The binder covered a largely helical surface on an anti-sigma regulatory factor (Ser/Thr protein kinase) from Nonomuraea. This patch offered hydrophobic side chains to pack against, acidic groups to pair with, and accessible backbone where a helix gave way to a strand. The binder was a nanobody of 120 residues, numbered here sequentially, like the target, rather than by an antibody scheme. All structures and binding effects were computed, so experiments might show something different.

Target sequence: MKTLRFRLPDLPQVRQFVEEGARGAGMPEEAIADFVIAVNEVATNAVTHGTTDGQVRLWPDGDEIVVEVHDNGIWKPGPMPGSVGGMGLWVARMLALDLSLRVGDHGSTVVMRFQGKG

Starting nanobody: QVQLQESGGGLVQPGGSLRLSCTASESLYSFLAMGWYRQISGKERELVARIRLRISRTDYSDSVKGRFTITRDNTKNTVYLQMNSLKRGDTAVYYCNALSYTGGKLTDIWGQGTQVTVSS

A model of the two together, with the target as the first chain:
Amino acid sequence: MKTLRFRLPDLPQVRQFVEEGARGAGMPEEAIADFVIAVNEVATNAVTHGTTDGQVRLWPDGDEIVVEVHDNGIWKPGPMPGSVGGMGLWVARMLALDLSLRVGDHGSTVVMRFQGKG
Amino acid sequence: QVQLQESGGGLVQPGGSLRLSCTASESLYSFLAMGWYRQISGKERELVARIRLRISRTDYSDSVKGRFTITRDNTKNTVYLQMNSLKRGDTAVYYCNALSYTGGKLTDIWGQGTQVTVSS
Repeated sequence: MKTLRFRLPDLPQVRQFVEEGARGAGMPEEAIADFVIAVNEVATNAVTHGTTDGQVRLWPDGDEIVVEVHDNGIWKPGPMPGSVGGMGLWVARMLALDLSLRVGDHGSTVVMRFQGKG
Repeated sequence: QVQLQESGGGLVQPGGSLRLSCTASESLYSFLAMGWYRQISGKERELVARIRLRISRTDYSDSVKGRFTITRDNTKNTVYLQMNSLKRGDTAVYYCNALSYTGGKLTDIWGQGTQVTVSS
């Protein structure tokens, strides 16, 4: 299990971090590309909605890989679900087995699940 | 540019069946998802059925679960919507949709629409 704190300029490092974590957990190479796309969209969303700081965590859970992206700045809810403000999560919803969002007083957490070993 | 060719609509009696087809001008592996939306007269376009192509999962609206089945044929770059037990409330224009993610841009690609009319 590994954790990375990041800001907007660190998104390339986020991509490398989750790519290495997925590979280390046995995710097939063809699935890693889609995984990185999904995490990049969520991570970008986390650091472009009025917040400056994000945190990504990655760990195996059985035959799945769980990724958690947390933003701990000032968060403002987007418009309606599926609106322009939610487009980044839409890509992730098409690629992840599951995506859940929790909104708290000091930020939000997106949790995603992906197939790990093939 | 990607094109979607739809077919299979028409007039059918309640309880009848139709199969819609949507053929893409390129490989289905180019898309995140494909499926159908419909527009019932006087209402907003709504999801009917979708395949999330990268993970091979299907999504159905509650109103069609158990009656409609979406499938894919990768060799023909085609998705199919089998519509069984059709009801008058299924009357709508059905639009094929493909969701592309290329160059960091998310793009909806729409077919021209196919009329399905359920009437006795």

All three binding loops, CDR1 to CDR3, reached the target. The binder's Leu32, Arg50, Arg52 and Leu99 gathered around target Met94, while its Arg54 and Tyr101 met the target's Asp34 and Glu41, respectively. Each round modified the current lead, meaning the best design up to that point.

## Round 1: R50W/R57F

The R50W/R57F variant was predicted to bind far less tightly than the starting design. In CDR2, Arg50 had rested against target Met94, and Arg57 had grazed target Leu97. With aromatic rings replacing both flexible, charged side chains, the binder could not be placed reliably, and neither substitution could be blamed alone.

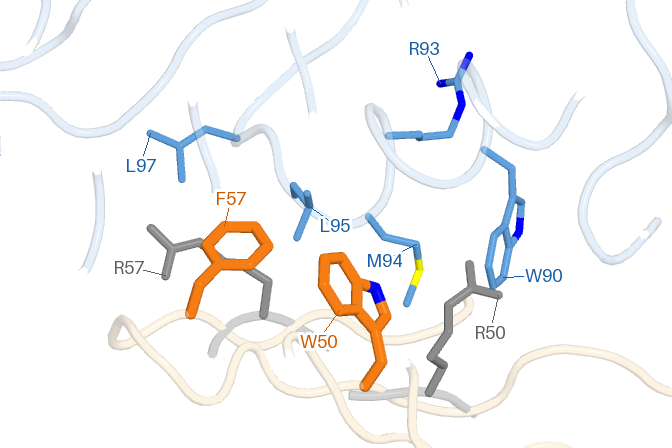
R50W/R57F near target Trp90, Arg93, Met94, Leu95 and Leu97, with old side chains in gray, new ones in orange and target residues in blue. Dashes in these pictures mark polar contacts in a single prediction; the text follows the consensus of the predictions, so the two can differ.

## Round 2: R50N/L99F

Given R50N/L99F, the binder was expected to bind much worse. Arg50 and CDR3's Leu99 had both touched target Met94. Shortening one while enlarging the other may have spoiled the fit around that methionine, but there was no dependable structure to confirm it.

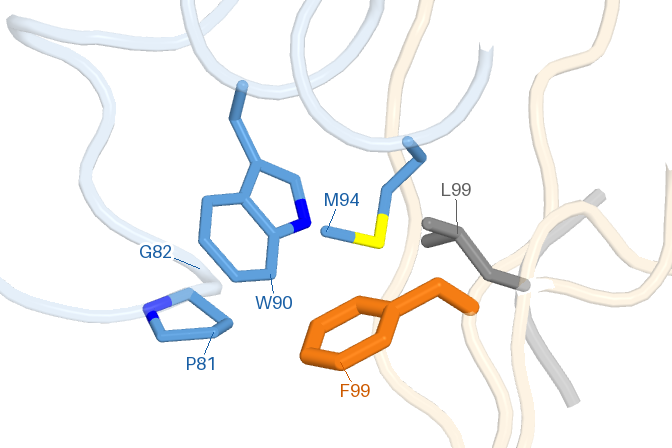
L99F beside target Pro81, Gly82, Trp90 and Met94.

## Round 3: R52Y

After R52Y, the modelled hold on the target was far looser. CDR2's Arg52 had lain against target Met94 and hydrogen-bonded to the backbone of target Arg93 and Ala96. The variant's position was uncertain. Backbone carbonyls at a helix end suit a flexible, positive hydrogen-bond donor, a role that tyrosine probably could not fill.

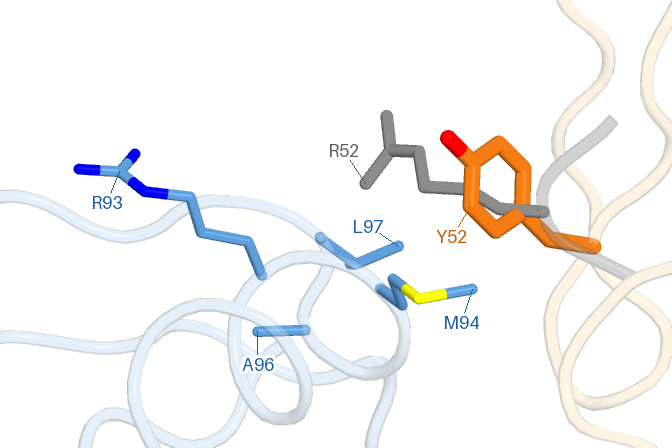
R52Y beside target Arg93, Met94, Ala96 and Leu97.

## Round 4: R50F/Y101G

R50F/Y101G was flagged for a large predicted loss of affinity. CDR3's Tyr101 had covered target Ile37 and Val91 and hydrogen-bonded to target Glu41, work that needs a side chain glycine lacks. Arg50 changed beside target Met94 too, so the causes could not be separated, and no convincing complex emerged.

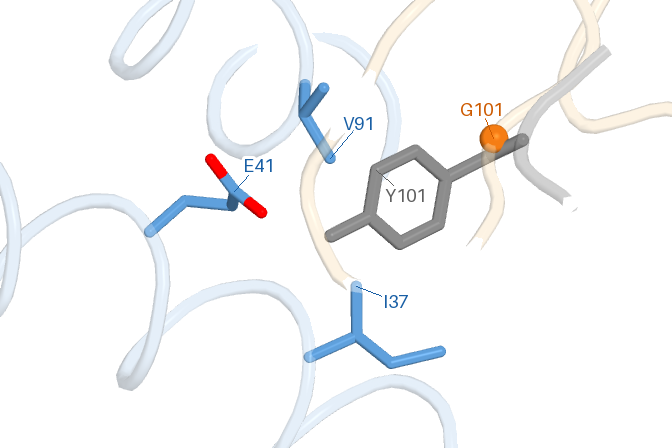
Y101G laid onto the earlier design's pose, with target Ile37, Glu41 and Val91.

## Round 5: R50E/R54S

As a variant of the current lead, R50E/R54S was computed to be a much weaker binder. CDR2's Arg54 had formed a salt bridge with target Asp34 and leaned on target Leu95. Serine cannot supply that charge, and glutamate reversed the charge next to target Met94. Either might explain why the binder found no clear placement.

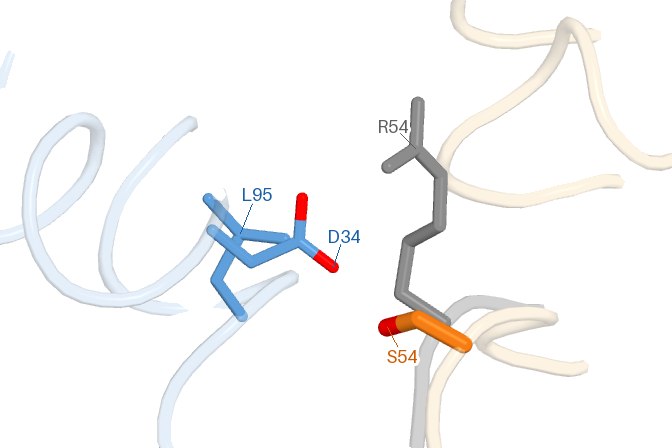
R54S laid onto the earlier design's pose, with target Asp34 and Leu95.

## Round 6: R52Y/R54H

In predicted binding, the R52Y/R54H variant was severely impaired. It gave up the arginines that had engaged the target's backbone and Asp34, and its own contacts could not be trusted. Since R52Y had been very damaging alone, the round said little about histidine. The starting design remained the current lead.

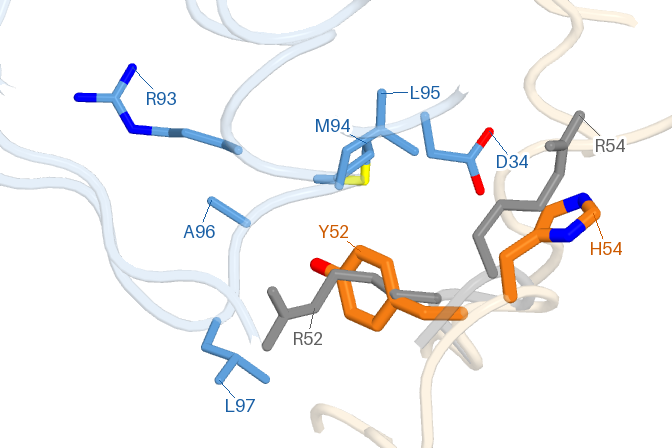
R52Y/R54H laid onto the earlier design's pose, with target Asp34 and Arg93 through Leu97.

## Round 7: S56N/T102R

The S56N/T102R variant was predicted to bind more tightly, and it became the current lead. Neither position 56 in CDR2 nor position 102 in CDR3 kept up a contact with the target, before or after. The contacts therefore left the gain unexplained, and both substitutions were carried forward together.

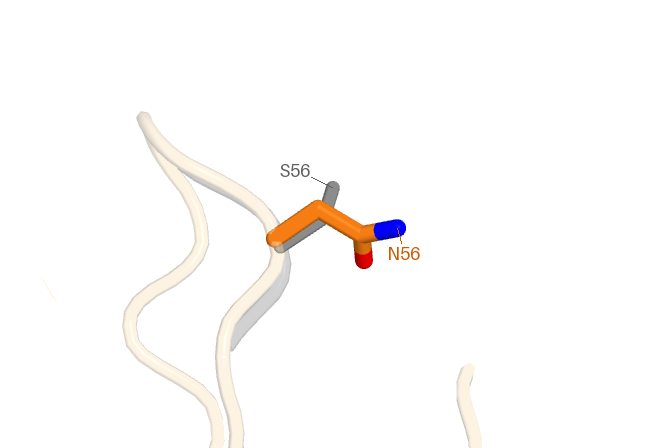
S56N, with no target residue close enough to draw.

## Round 8: R52N/I55T

With R52N/I55T, the binder was expected to bind far worse than the current lead. Asparagine was probably too short to reproduce Arg52's bonds to the target backbone. Threonine offered less hydrophobic surface where CDR2's Ile55 had met target Leu95 and Leu97. With no reliable arrangement of the complex, both explanations stayed tentative.

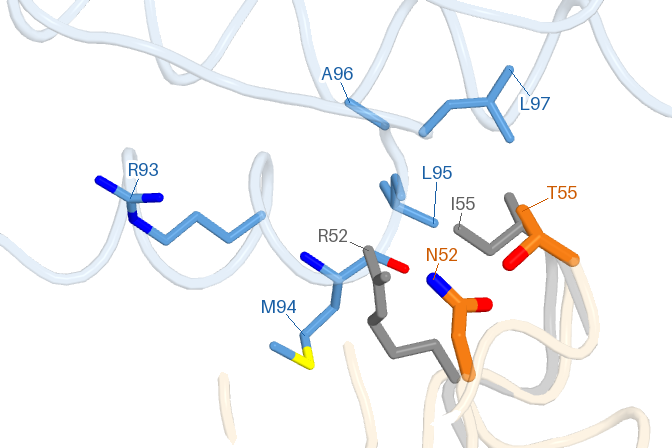
R52N/I55T laid onto the earlier design's pose, with target Arg93 through Leu97.

## Round 9: A33G

After A33G, the binder held the target more tightly in the prediction, and the substitution joined the current lead. This CDR1 position only brushed target Met94, whether alanine or glycine. Removing the methyl group may have eased local packing or freed the backbone, though the contacts showed no clear cause.

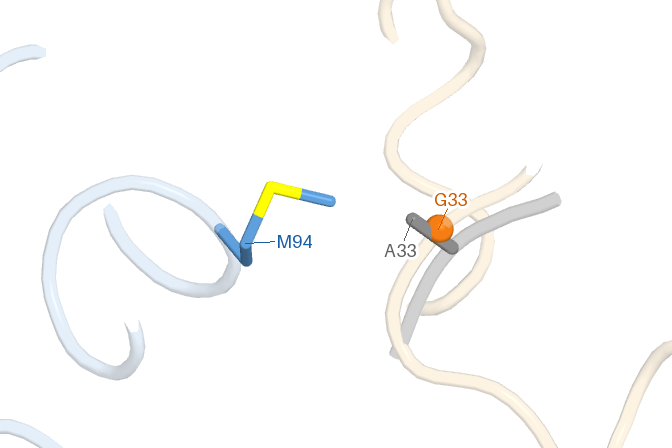
A33G beside target Met94.

## Round 10: L32F

L32F was flagged for a predicted loss of affinity and was not kept. CDR1's Leu32 had touched target Val91, Met94 and Leu95, whereas phenylalanine traded Met94 for Ile37. The binder shifted, bringing its Tyr37 against target Pro81. However, its Tyr101 lost target Glu41 and Val91, and its Arg57 left target Leu97. The larger ring seemed to cost more elsewhere than it gained.

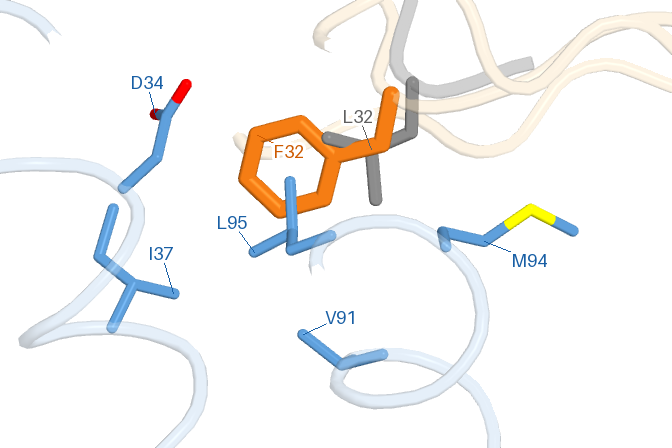
L32F among target Asp34, Ile37, Val91, Met94 and Leu95.

## Round 11: Y29S

As a variant of the current lead, Y29S was computed to be about equally effective. Neither tyrosine nor serine at this CDR1 position made lasting contact with the target, which plausibly explained why losing a whole ring mattered so little. The current lead kept Tyr29.

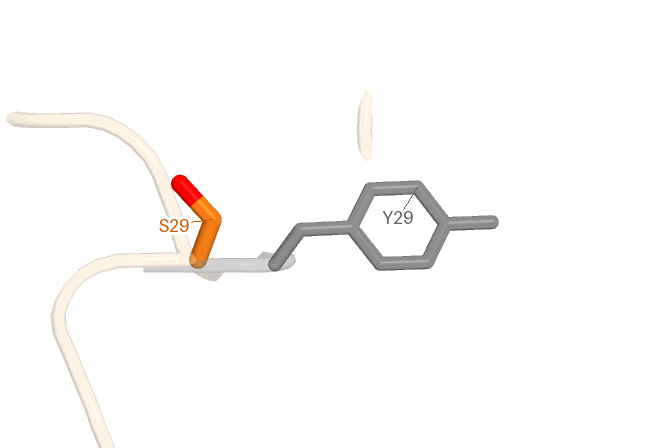
Y29S, with no target residue close enough to draw.

## Round 12: R54Y/R57M

Modelled binding of the R54Y/R57M variant was badly impaired. Arg54 had paired with target Asp34 and touched Leu95, while Arg57 had rested on target Leu97. The replacements could offer packing but no salt bridge. Lost charge was thus a plausible cause, although the substitutions were not separated and the binder's placement was unresolved.

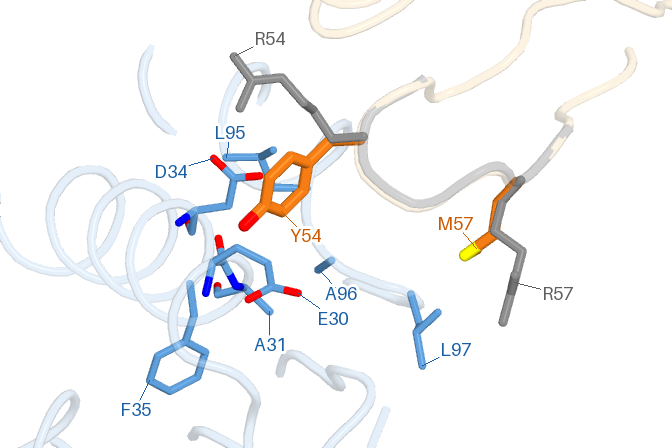
R54Y/R57M laid onto the earlier design's pose, with target residues including Asp34, Leu95 and Leu97.

## Round 13: L32V/R50M

The L32V/R50M variant was predicted to bind far less tightly. Valine shortened the side chain facing target Val91, Met94 and Leu95. Methionine preserved some of Arg50's length beside target Met94 but lacked its flat, charged guanidinium tip. Either change could have loosened the packing, and no credible binding geometry was found.

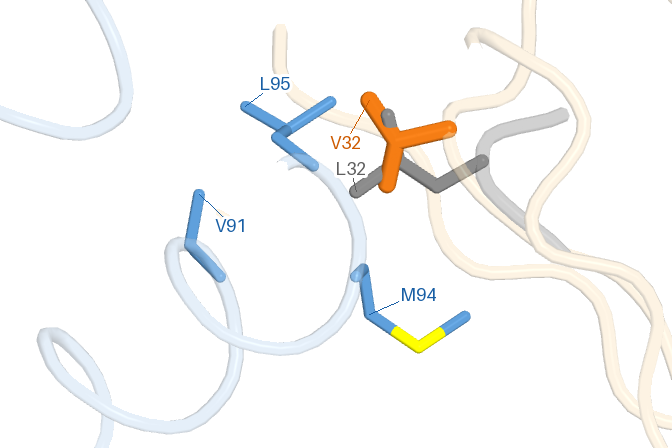
L32V beside target Val91, Met94 and Leu95.

## Round 14: R52N/Y101F

Given R52N/Y101F, the binder was expected to bind much worse. Phenylalanine kept Tyr101's ring but lacked the hydroxyl for bonding to target Glu41, and asparagine again replaced the long donor facing the target backbone. The complex was too uncertain to interpret, and the hydroxyl's own worth remained unknown.

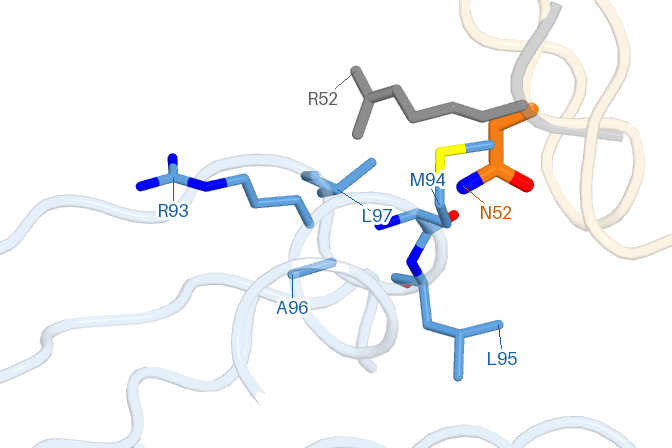
R52N laid onto the earlier design's pose, with target Arg93 through Leu97.

## Round 15: R52S/I55L

After R52S/I55L, the computed hold on the target was far looser. Ser52 still touched target Met94 but bonded to its backbone instead of that of Arg93 and Ala96. Leu55 kept target Leu95 and lost Leu97.

The binder moved, and its Arg57 took over the vacated backbone bonds. Its Arg50 slid from target Met94 to Trp90, and its Tyr101 lost target Glu41 and Val91. Recovering hydrogen bonds from another position apparently did not make up for the disturbed fit.

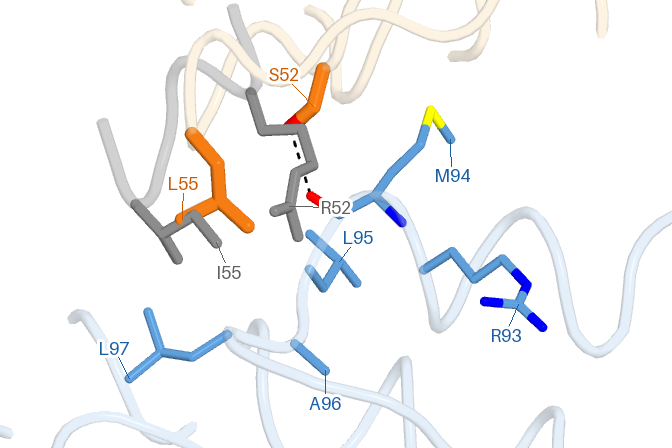
R52S/I55L beside target Arg93 through Leu97.

## Round 16: R52K

R52K was flagged as making little difference to predicted affinity. Lysine kept the contact with target Met94 and the backbone bonds to Arg93 and Ala96, and it also reached the backbone of Leu97. Set against tyrosine, asparagine and serine, this suggested that a long, flexible, positive donor was what mattered. Arg52 stayed in the current lead.

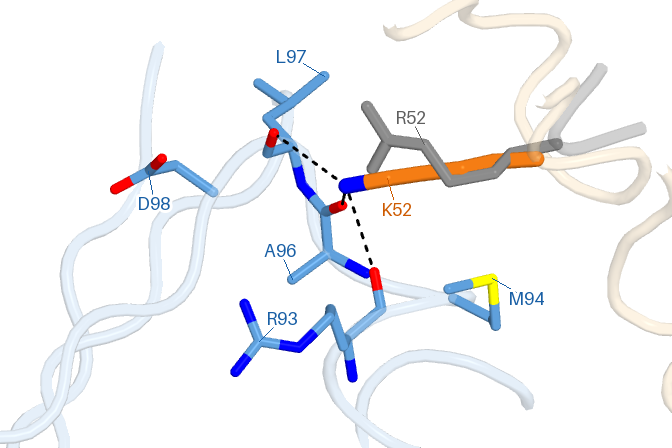
R52K beside target Arg93, Met94, Ala96, Leu97 and Asp98.

## Round 17: R50K

As a variant of the current lead, R50K was modelled as a much weaker binder. Arginine had lain against target Met94, whereas lysine only skimmed it. This isolated substitution suggested that charge was insufficient at position 50, and that arginine's reach or broad tip was needed. The same conservative swap could thus behave very differently at nearby positions.

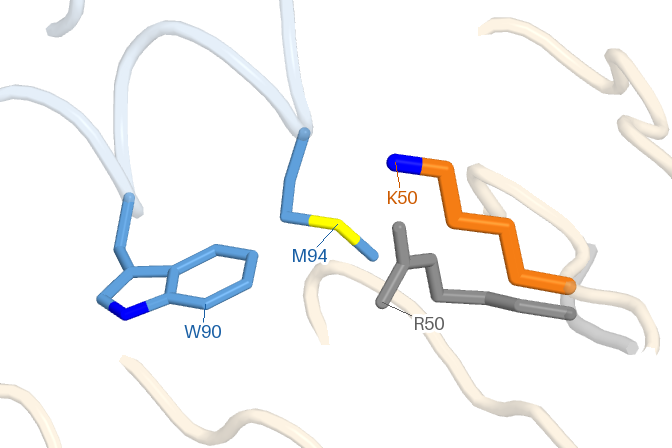
R50K beside target Trp90 and Met94.

## Round 18: F31I/D108S

In predicted binding, the F31I/D108S variant was improved, and it became the current lead. CDR1's position 31 had no stable target contact in either form. In CDR3, Ser108 met target Pro81, where aspartate had made no lasting contact.

The binder's Leu99 and framework Tyr37 also gained target Pro81, and framework Arg45 reached target Met80, though Arg57 lost target Leu97. A small, neutral serine may have let this nonpolar target loop approach, but a contribution from F31I could not be excluded.

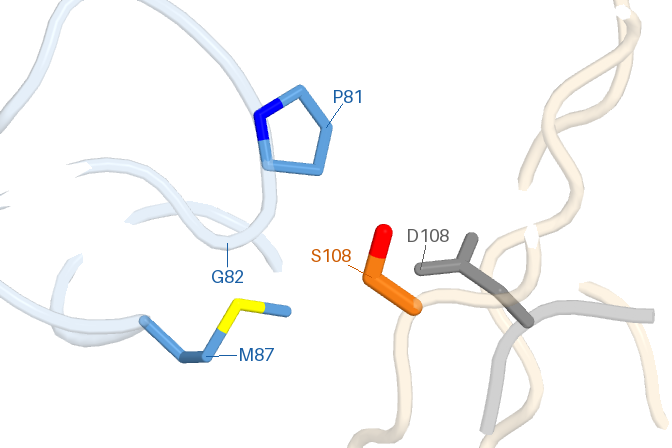
D108S beside target Pro81, Gly82 and Met87.

## Round 19: L99S/Y101E

The L99S/Y101E variant was predicted to bind far less tightly than the current lead. Leu99 had nestled against target Pro81 and Met94, and Tyr101 against target Ile37 and Val91. Both replacements were polar, and glutamate may also have repelled target Glu41, the tyrosine's hydrogen-bond partner. The variant had no well-defined placement and was dropped.

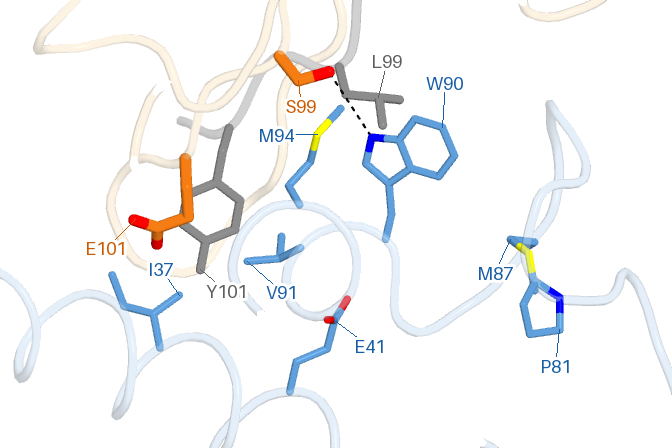
L99S/Y101E among target Ile37, Glu41, Pro81, Val91 and Met94.

## The resulting design

The best design came from round 18 and carried F31I/A33G/S56N/T102R/D108S. It was predicted to bind far better than the starting nanobody, with a confidently modelled interface.

Final nanobody: QVQLQESGGGLVQPGGSLRLSCTASESLYSILGMGWYRQISGKERELVARIRLRINRTDYSDSVKGRFTITRDNTKNTVYLQMNSLKRGDTAVYYCNALSYRGGKLTSIWGQGTQVTVSS

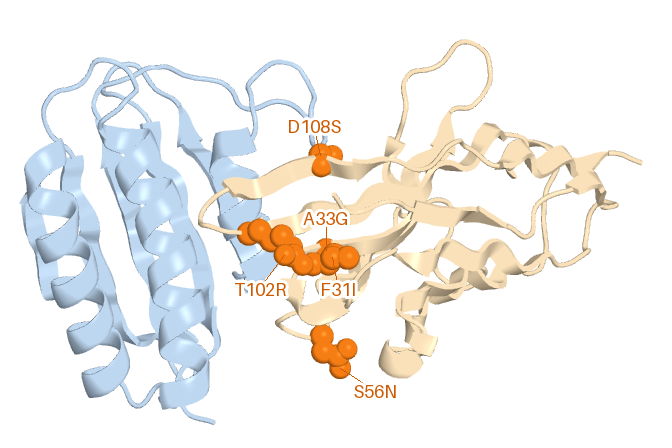
The whole final complex, with the target in pale blue, the binder in pale orange and side chains that differ from the start as orange spheres.

## What the predictions favored

The predictions favored preserving the binder's cluster around target Met94. That meant arginine at 50, arginine or lysine at 52 to reach the target backbone, leucine rather than phenylalanine at 32, and glycine rather than alanine at 33.

Around this core, the best design kept Arg54 for target Asp34, Ile55 for target Leu95 and Leu97, Leu99 for target Pro81 and Met94, and Tyr101 for target Ile37, Val91 and Glu41. These binder residues were changed only in pairs with other substitutions, so their individual importance was less certain. The binder's Leu106, never varied, covered target Met87, Trp90 and Val91, while its Ser108 and framework Tyr37, Arg45 and Trp110 extended the interface over the target's Met80 and Pro81.

The predictions argued against replacing Arg50 even with lysine, putting short or aromatic residues at 52, adding bulk at 32, and stripping charge or hydrophobic surface from the surrounding contacts. They favored keeping that core intact and varying positions that touched the target lightly or not at all.